Nanobody recognition of an ABM domain-containing protein

The target was an ABM domain-containing protein from Pseudomonadota.

Target sequence: MYVVTVEFVIKPSHLVAFLDAILENAESSLKEEPDCVHFDVCQSHEQPTHFFLYELYNSEMAFQEHLESKHYLEFIQTVGDWVESKEVKVWQRC

Starting nanobody (numbered sequentially along the chain): QVQLAESGGGLVQAGGSLRLSCAASGRGASLYAPGWFRQAPGKERDFVAGILVMNDGLYYADSVKGRFTITRDNYKNTLYLQMDSLKPEDTAVYYCKGIYESYRTGRLYGVWGQGTLVTVSS

Predicted complex (target, then binder):
């Protein structure tokens, strides 16, 4: 399986708006993408501006389809100006 | 299950004030982030104000900073939005939204109220 991890750092003034948007994107990904198997959203207790996403896809092609989805594109457009940093890593599930 | 009910919407002249209330009921989850959103005619739903419970942080959209004040009363399980210096641009349906953590699953989920109309006339 294709594992994707994302680390976001969010501008402090937009934390609750971002939290709302990312939870909606996660829900839409699980409901609308048959090949999105798992999608966790985590917020750091020590640094509330820091988010960690754990995403599991059946394949790399499934992740590419996620990146082209309407809900993902709407999410990125909504939150783009709120993001201080974003780091994406990909892994093989063993 | 948690349910939310808004009240306090209405018609007001520009420069006026309104206070919205959102009463929460139900069990099975803890409050993580209560907030207010609004949807103007023909527009998408926008964030207005919110509270992050873990640090008691208050968050406002730039368009309402200095005019709107979000508060909550934990005793009454009620969220408030004090709206001062209202403008015609503030005309919208205002929605209470709570982000909750399920006791059963430990996952966060959102709950929406049904909305209350605020109309600001010139």
């Amino acid at each position: 399986m294709y594992v994707v991890t994302v680390e976001f750092v969010i501008k402090p003034s937009h934390l609750v708006a971002f939290l709302d948007a990312i939870l909606e994107n996660a829900e839409s990904s699980l409901k609308e993408e048959p090949d999105c198997v798992h999608f966790d959203v985590c917020q750091s207790h020590e640094q509330p501006t820091h988010f960690f996403l754990y995403e599991l896809y059946n394949s790399e092609m499934a992740f590419q389809e996620h990146l082209e989805s309407k809900h993902y594109l709407e999410f990125i457009q909504t939150v783009g100006d709120w993001v201080e940093s974003k780091e994406v890593k990909v892994w093989q599930r063993c | 299950q948690v349910q939310l009910a808004e009240s306090g919407g209405g018609l007001v002249q520009a420069g006026g004030s309104l206070r919205l209330s959102c009463a929460a009921s139900g069990r099975g989850a803890s409050l993580y982030a209560p907030g207010w959103f609004r949807q103007a005619p023909g527009k998408e739903r926008d964030f207005v104000a919110g509270i992050l419970v873990m640090n008691d942080g208050l968050y406002y959209a730039d368009s309402v900073k200095g005019r709107f004040t979000i508060t909550r009363d934990n005793y009454k399980n009620t969220l408030y939005l004090q709206m001062d210096s209202l403008k015609p641009e503030d005309t919208a349906v205002y929605y209470c939204k709570g982000i909750y953590e399920s006791y059963r699953t430990g996952r966060l989920y959102g709950v929406w109220g049904q909305g209350t109309l605020v109309t600001v006339s010139s």

All structures and effects on binding reported here came from computation, and none was measured.

Round 1. Y59Q had a negative predicted effect relative to the starting design, which remained the reference. In the binder's CDR2, Y59 had rested against target P12, S13, L15 and V16, where a loop enters a helix. Glutamine instead lay against S13 and H14 and hydrogen-bonded to the backbone of S13, L15, V16 and A17. These polar contacts apparently did not repay the loss of a broad aromatic surface.

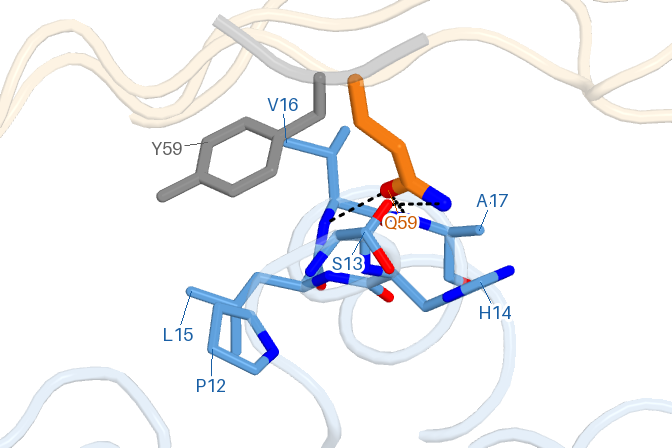
Y59Q beside target P12 to A17, with the old side chain gray, the new one orange and target residues blue. Only one of the repeated predictions is pictured each time, with dashes for its possible hydrogen bonds; the description keeps to bonds found in a majority of the models.

Round 2. For P34G+M54F the predicted effect was positive, and this variant became the reference. In CDR2, F54 kept the methionine's contacts with target Q43 and P48 and added H45, plausibly because a flat ring suits histidine and proline neighbors. In CDR1, G34 grazed target V16, whereas proline had made no lasting contact. Binder W112 also gained a hydrogen bond to target E24. Neither mutation could be credited separately.

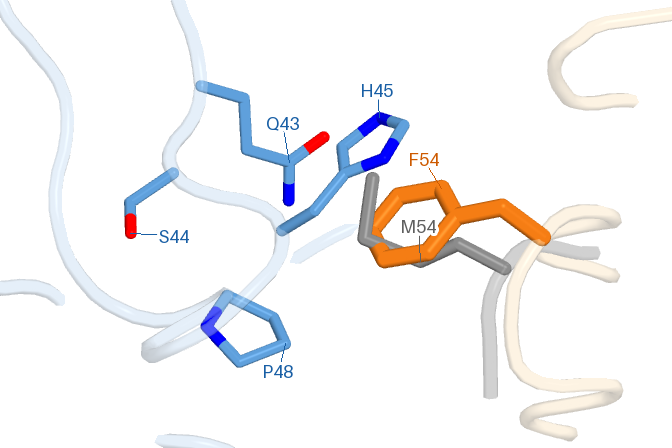
M54F with target Q43, S44, H45 and P48.

Round 3. K97N gave a negative predicted effect and was discarded. This CDR3 lysine had formed salt bridges with target D20 and E24, while the shorter, neutral asparagine only brushed V16 and D20. Nearby contacts shifted too, with binder F37 moving from target D20 to V16 and A17. The acidic patch seemed to call for a long, positively charged partner.

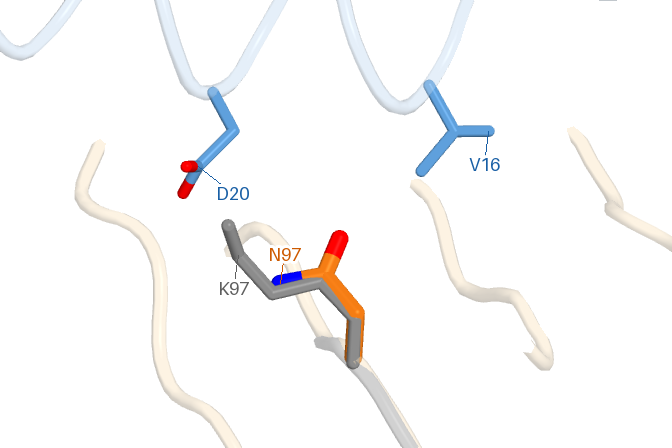
K97N near target V16 and D20, with the old binder superimposed on the new pose.

Round 4. The predicted effect of L52F+Y59Q+I99L was negative, leaving the reference unchanged. In CDR2, F52 settled against target L15, V16, L19 and Q43, a surface that leucine had hardly reached. Q59 contacted target L15 and V16, with a hydrogen bond to the L15 backbone, but gave up P12 and S13. In CDR3, L99 met target L19 and L23 just as isoleucine had. Binder W112 lost its bond to target E24. Any benefit from the larger residue at 52 was evidently outweighed.

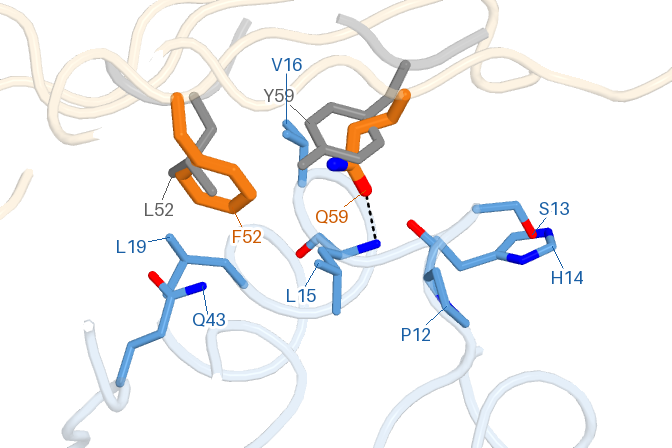
Y59Q and L52F with target P12 to V16, L19 and Q43.

Round 5. I51L+L52F+F54L produced a large negative predicted effect and was dropped. The complex could not be modelled reliably, so the new contacts were unknown. In the reference, binder I51 and L52 had been marginal contacts near target V16, while F54 had covered Q43, H45 and P48. Removing that ring was a plausible cause, though three CDR2 residues had changed together.

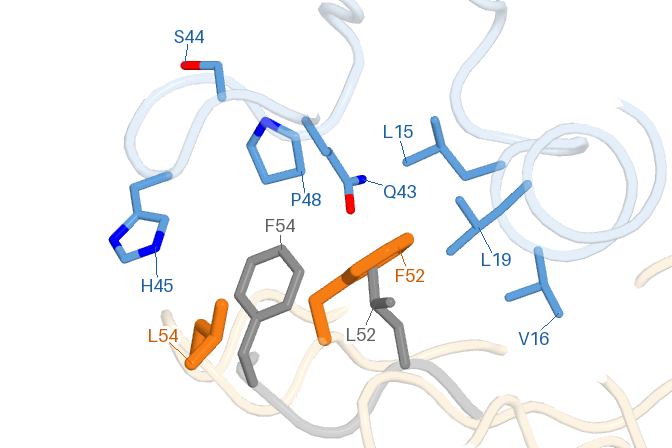
L52F and F54L with target L15, V16, L19, Q43, S44, H45 and P48.

Round 6. With L52F+N55D+Y59Q the predicted effect was positive, and all three mutations entered the reference. F52 turned leucine's glancing contacts into firmer ones with target L15, V16 and Q43. Q59 lay against target S13 and hydrogen-bonded to the V16 backbone, while D55, like the asparagine before it, only skimmed target P48. Binder F37 gained target A17, and W112 lost its bond to E24. This variant differed from that of round 4 only in having D55 and keeping I99, and the contacts did not clearly explain the reversal.

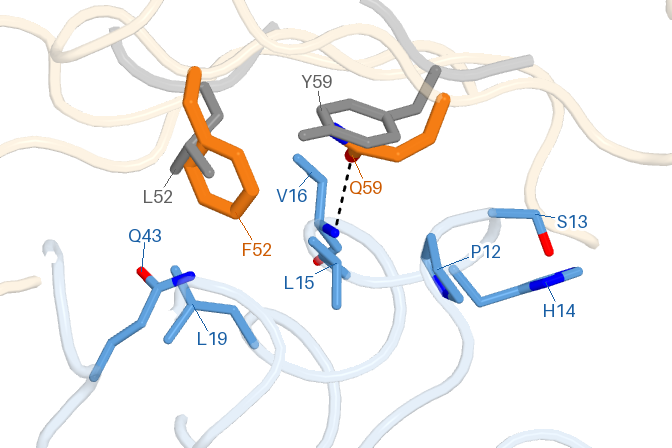
Y59Q and L52F shown against target P12 to V16, L19 and Q43.

Round 7. L58R was carried forward into the reference after a positive predicted effect. Neither leucine nor arginine at this CDR2 position made lasting contact with the target. In the framework, binder F47 gained target H14 and F37 lost A17. The benefit may have been indirect, through loop conformation or overall charge, but the contacts did not establish a cause.

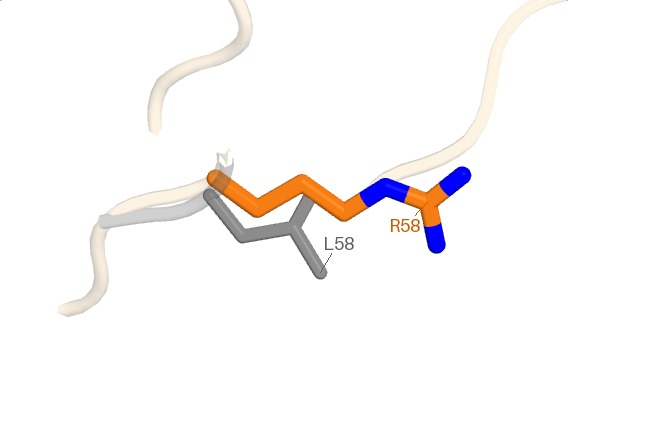
L58R, with no target residue near enough to be drawn.

Round 8. A large negative predicted effect followed G50F+F52V+I99M, which was rejected. No dependable binding geometry emerged. Binder G50 had lain just within reach of target V16, F52 had covered L15, V16 and Q43, and I99 had met L19, D20 and L23. A ring in place of glycine could have crowded the helix, and valine could have left a gap at 52, but these possibilities were not separated.

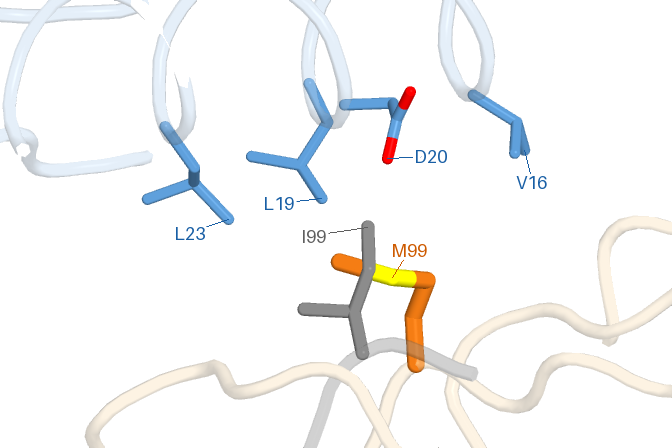
I99M with target V16, L19, D20 and L23.

Round 9. For I99L alone, the predicted effect was neutral, and the reference kept isoleucine. Both side chains rested on target L19, D20 and L23. This largely hydrophobic helix face appeared to accept either branching pattern in an aliphatic residue of the same size, which made I99L a less likely cause of the loss in round 4.

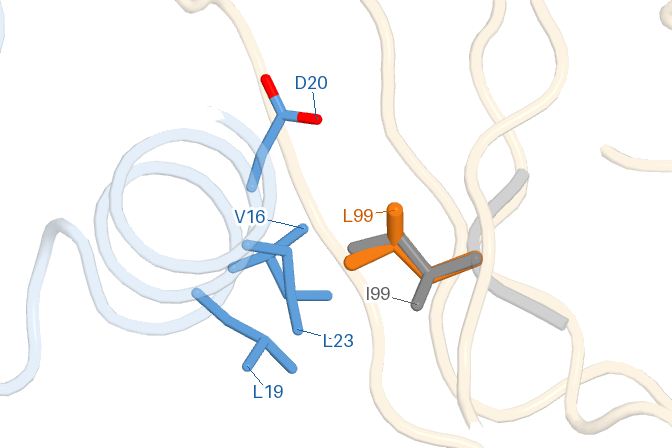
I99L with target V16, L19, D20 and L23.

Round 10. F54L+I99P was set aside, its predicted effect being strongly negative. The binder could not be placed with confidence. The mutations removed the ring that had met target Q43, H45 and P48 and shortened the side chain that had met L19, D20 and L23. Proline also restricts the backbone and may have distorted CDR3. Either change could have been responsible.

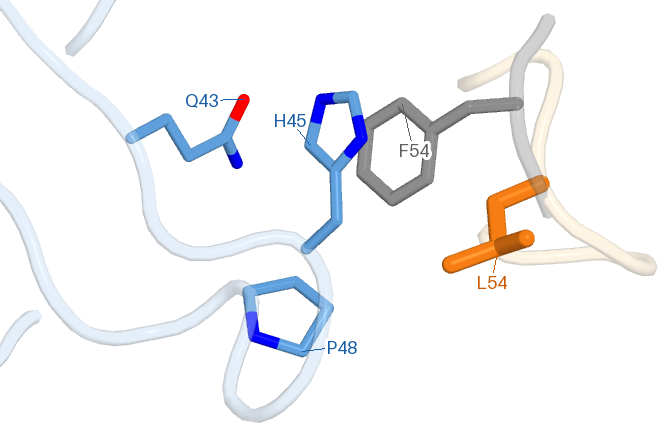
F54L near target Q43, H45 and P48, with the variant superimposed on the earlier design's pose.

Round 11. R104E left predicted binding essentially unchanged and was not adopted. This CDR3 position had no persistent target contact as either arginine or glutamate. Even a charge reversal was tolerated, presumably because the side chain lay outside the interface.

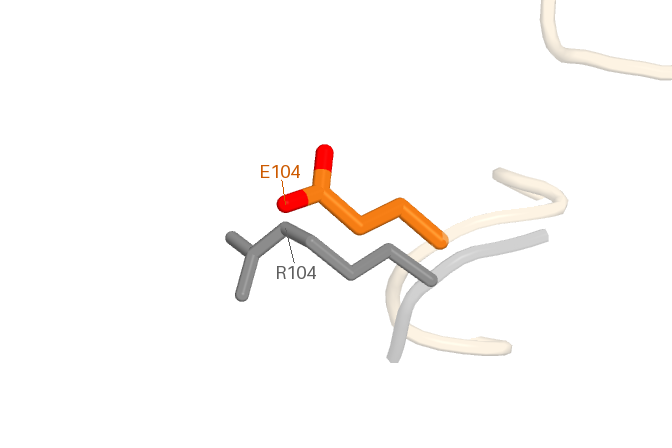
R104E, with no target residue close enough to appear.

Round 12. The predicted effect of G50R+L108S was large and negative, so the reference stood. The modelled arrangement was too uncertain to yield contacts. Arginine introduced bulk and charge where binder G50 had sat near target V16, and serine removed the hydrophobic CDR3 contact with target L23. Both variants that enlarged position 50 had fared badly, suggesting limited room there, although each carried other mutations.

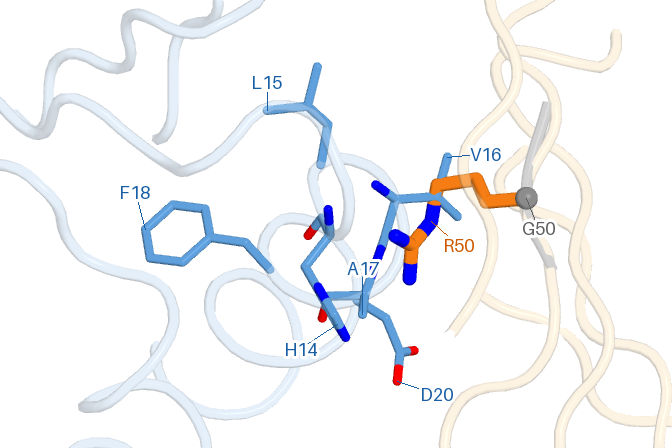
G50R near target H14 to F18 and D20, with the variant overlaid on the earlier design's pose.

Round 13. I51F+F54I had a strongly negative predicted effect and was not kept. F51 remained as peripheral to target V16 as isoleucine had been, but I54 lost the ring's hold on Q43, H45 and P48. Binder Y32, A33 and F47 also lost contacts with target H45, V16 and H14, respectively. New contacts from binder F52 to target L19, and from Q59 to L15 and V16, did not compensate. The pattern pointed toward position 54 without isolating it.

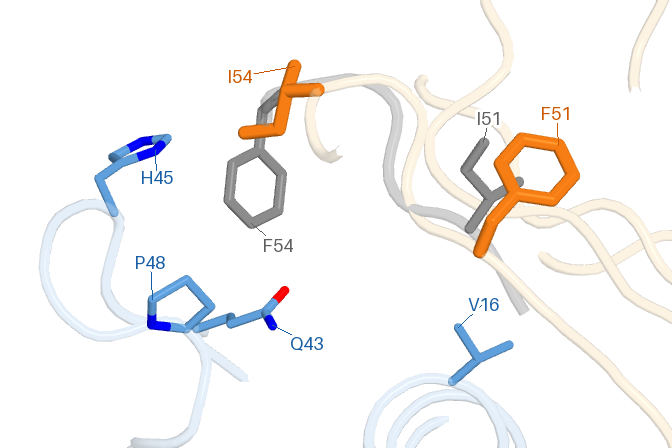
F54I and I51F with target V16, Q43, H45 and P48.

Round 14. Y32R+I99L was discarded after a large negative predicted effect, with no trustworthy model of the complex. In CDR1, Y32 had leaned on target L19 while hydrogen-bonding to Q43 and H45. Because I99L had been neutral in the same reference, Y32R was the likely cause. Arginine can donate hydrogen bonds, but it probably could not replace a rigid ring that served both hydrophobic and polar neighbors.

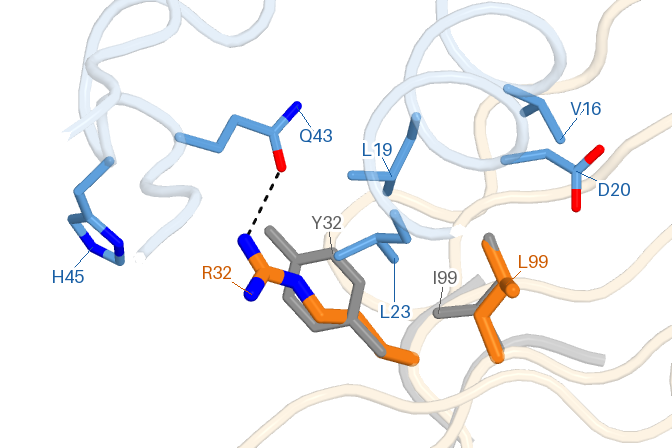
I99L and Y32R with target V16, L19, D20, L23, Q43 and H45.

Round 15. For F52I+F54L the predicted effect was strongly negative, and the reference retained both phenylalanines. I52 still met target L15 and V16 but no longer Q43, and L54 reached only H45. Binder Y32 came to rest against target Q43 but lost its hydrogen bond to H45, while A33 and F47 lost target V16 and H14. The smaller aliphatic side chains seemed unable to span the surface that the rings had covered.

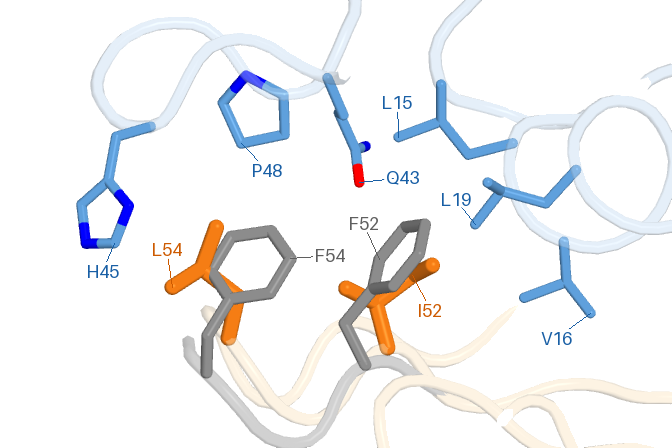
F52I and F54L with target L15, V16, L19, Q43, H45 and P48.

Round 16. A33V had a large negative predicted effect and was rejected. Valine at this CDR1 position touched target V16, as alanine had, but binder F47 lost target H14 and F54 lost Q43. Binder Q59 gained hydrogen bonds to the backbone of target P12 and L15. The extra bulk probably displaced the binder from a close fit against the helix, and the added bonds did not offset this.

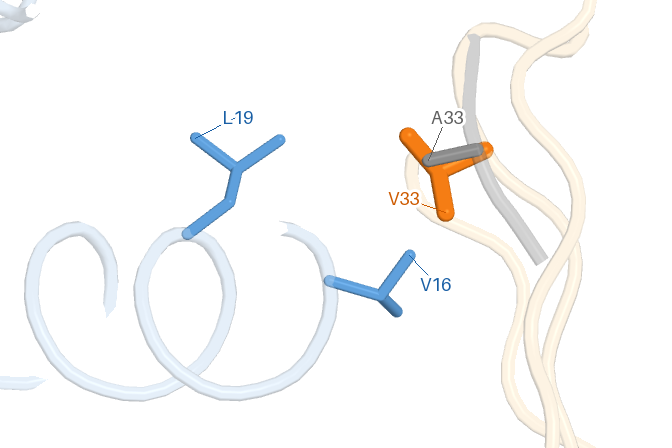
A33V with target V16 and L19.

Round 17. The predicted effect of E101Y was negligible, and the reference stayed as it was. Neither glutamate nor tyrosine at this CDR3 position engaged the target consistently. An aromatic ring apparently offered nothing without a target surface to cover.

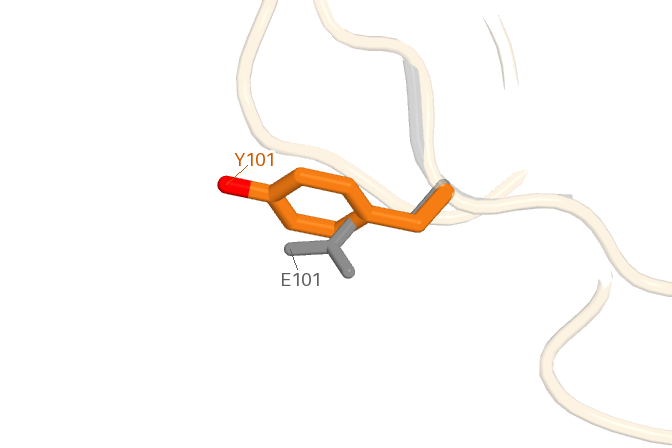
E101Y, with no target residue within drawing range.

The best design was the reference established in round 7, carrying P34G+L52F+M54F+N55D+L58R+Y59Q. Its interface was modelled with confidence, and the combined predicted effect relative to the start was large and positive.

Final sequence: QVQLAESGGGLVQAGGSLRLSCAASGRGASLYAGGWFRQAPGKERDFVAGIFVFDDGRQYADSVKGRFTITRDNYKNTLYLQMDSLKPEDTAVYYCKGIYESYRTGRLYGVWGQGTLVTVSS

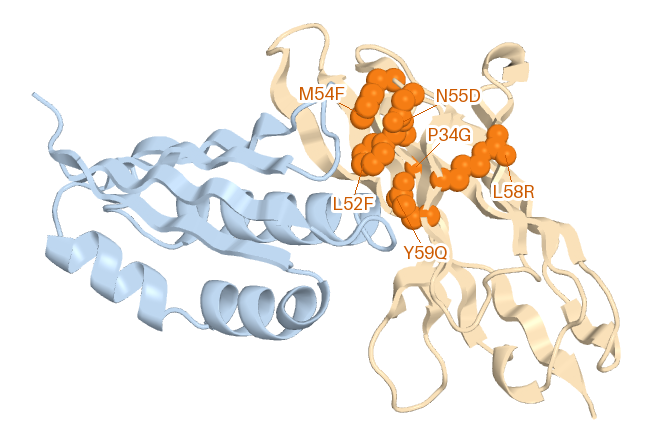
The whole final complex, with the target pale blue, the binder pale orange and side chains that differ from the start as orange spheres.

The predictions favored a binder that covered the target's helix face at L15, V16, L19 and L23 with closely fitted hydrophobic groups: phenylalanine at binder position 52, isoleucine or leucine at 99, and the retained L108. Beside the helix, target Q43, H45 and P48 were best served by aromatic residues, with binder F54 providing surface contact and Y32 adding hydrogen bonds. The target's acidic residues were paired with positive charges, binder K97 at D20 and R107 at D40, although only K97 was tested. Framework F37 and F47, also untested, lay against target D20 and against H14 and A17, respectively.

Near target V16, the predictions favored small residues, alanine at binder position 33 and, less certainly, glycine at 50. Binder Q59 bonded to the target backbone but succeeded only alongside F52 and D55. R58 helped without a direct contact, while the substitutions at 101 and 104 made little difference. The changes to avoid were added bulk at 33 or 50, loss of the charge at 97, replacement of Y32 by arginine, and leucine or isoleucine at 54, which accompanied a large predicted loss in every combination tried.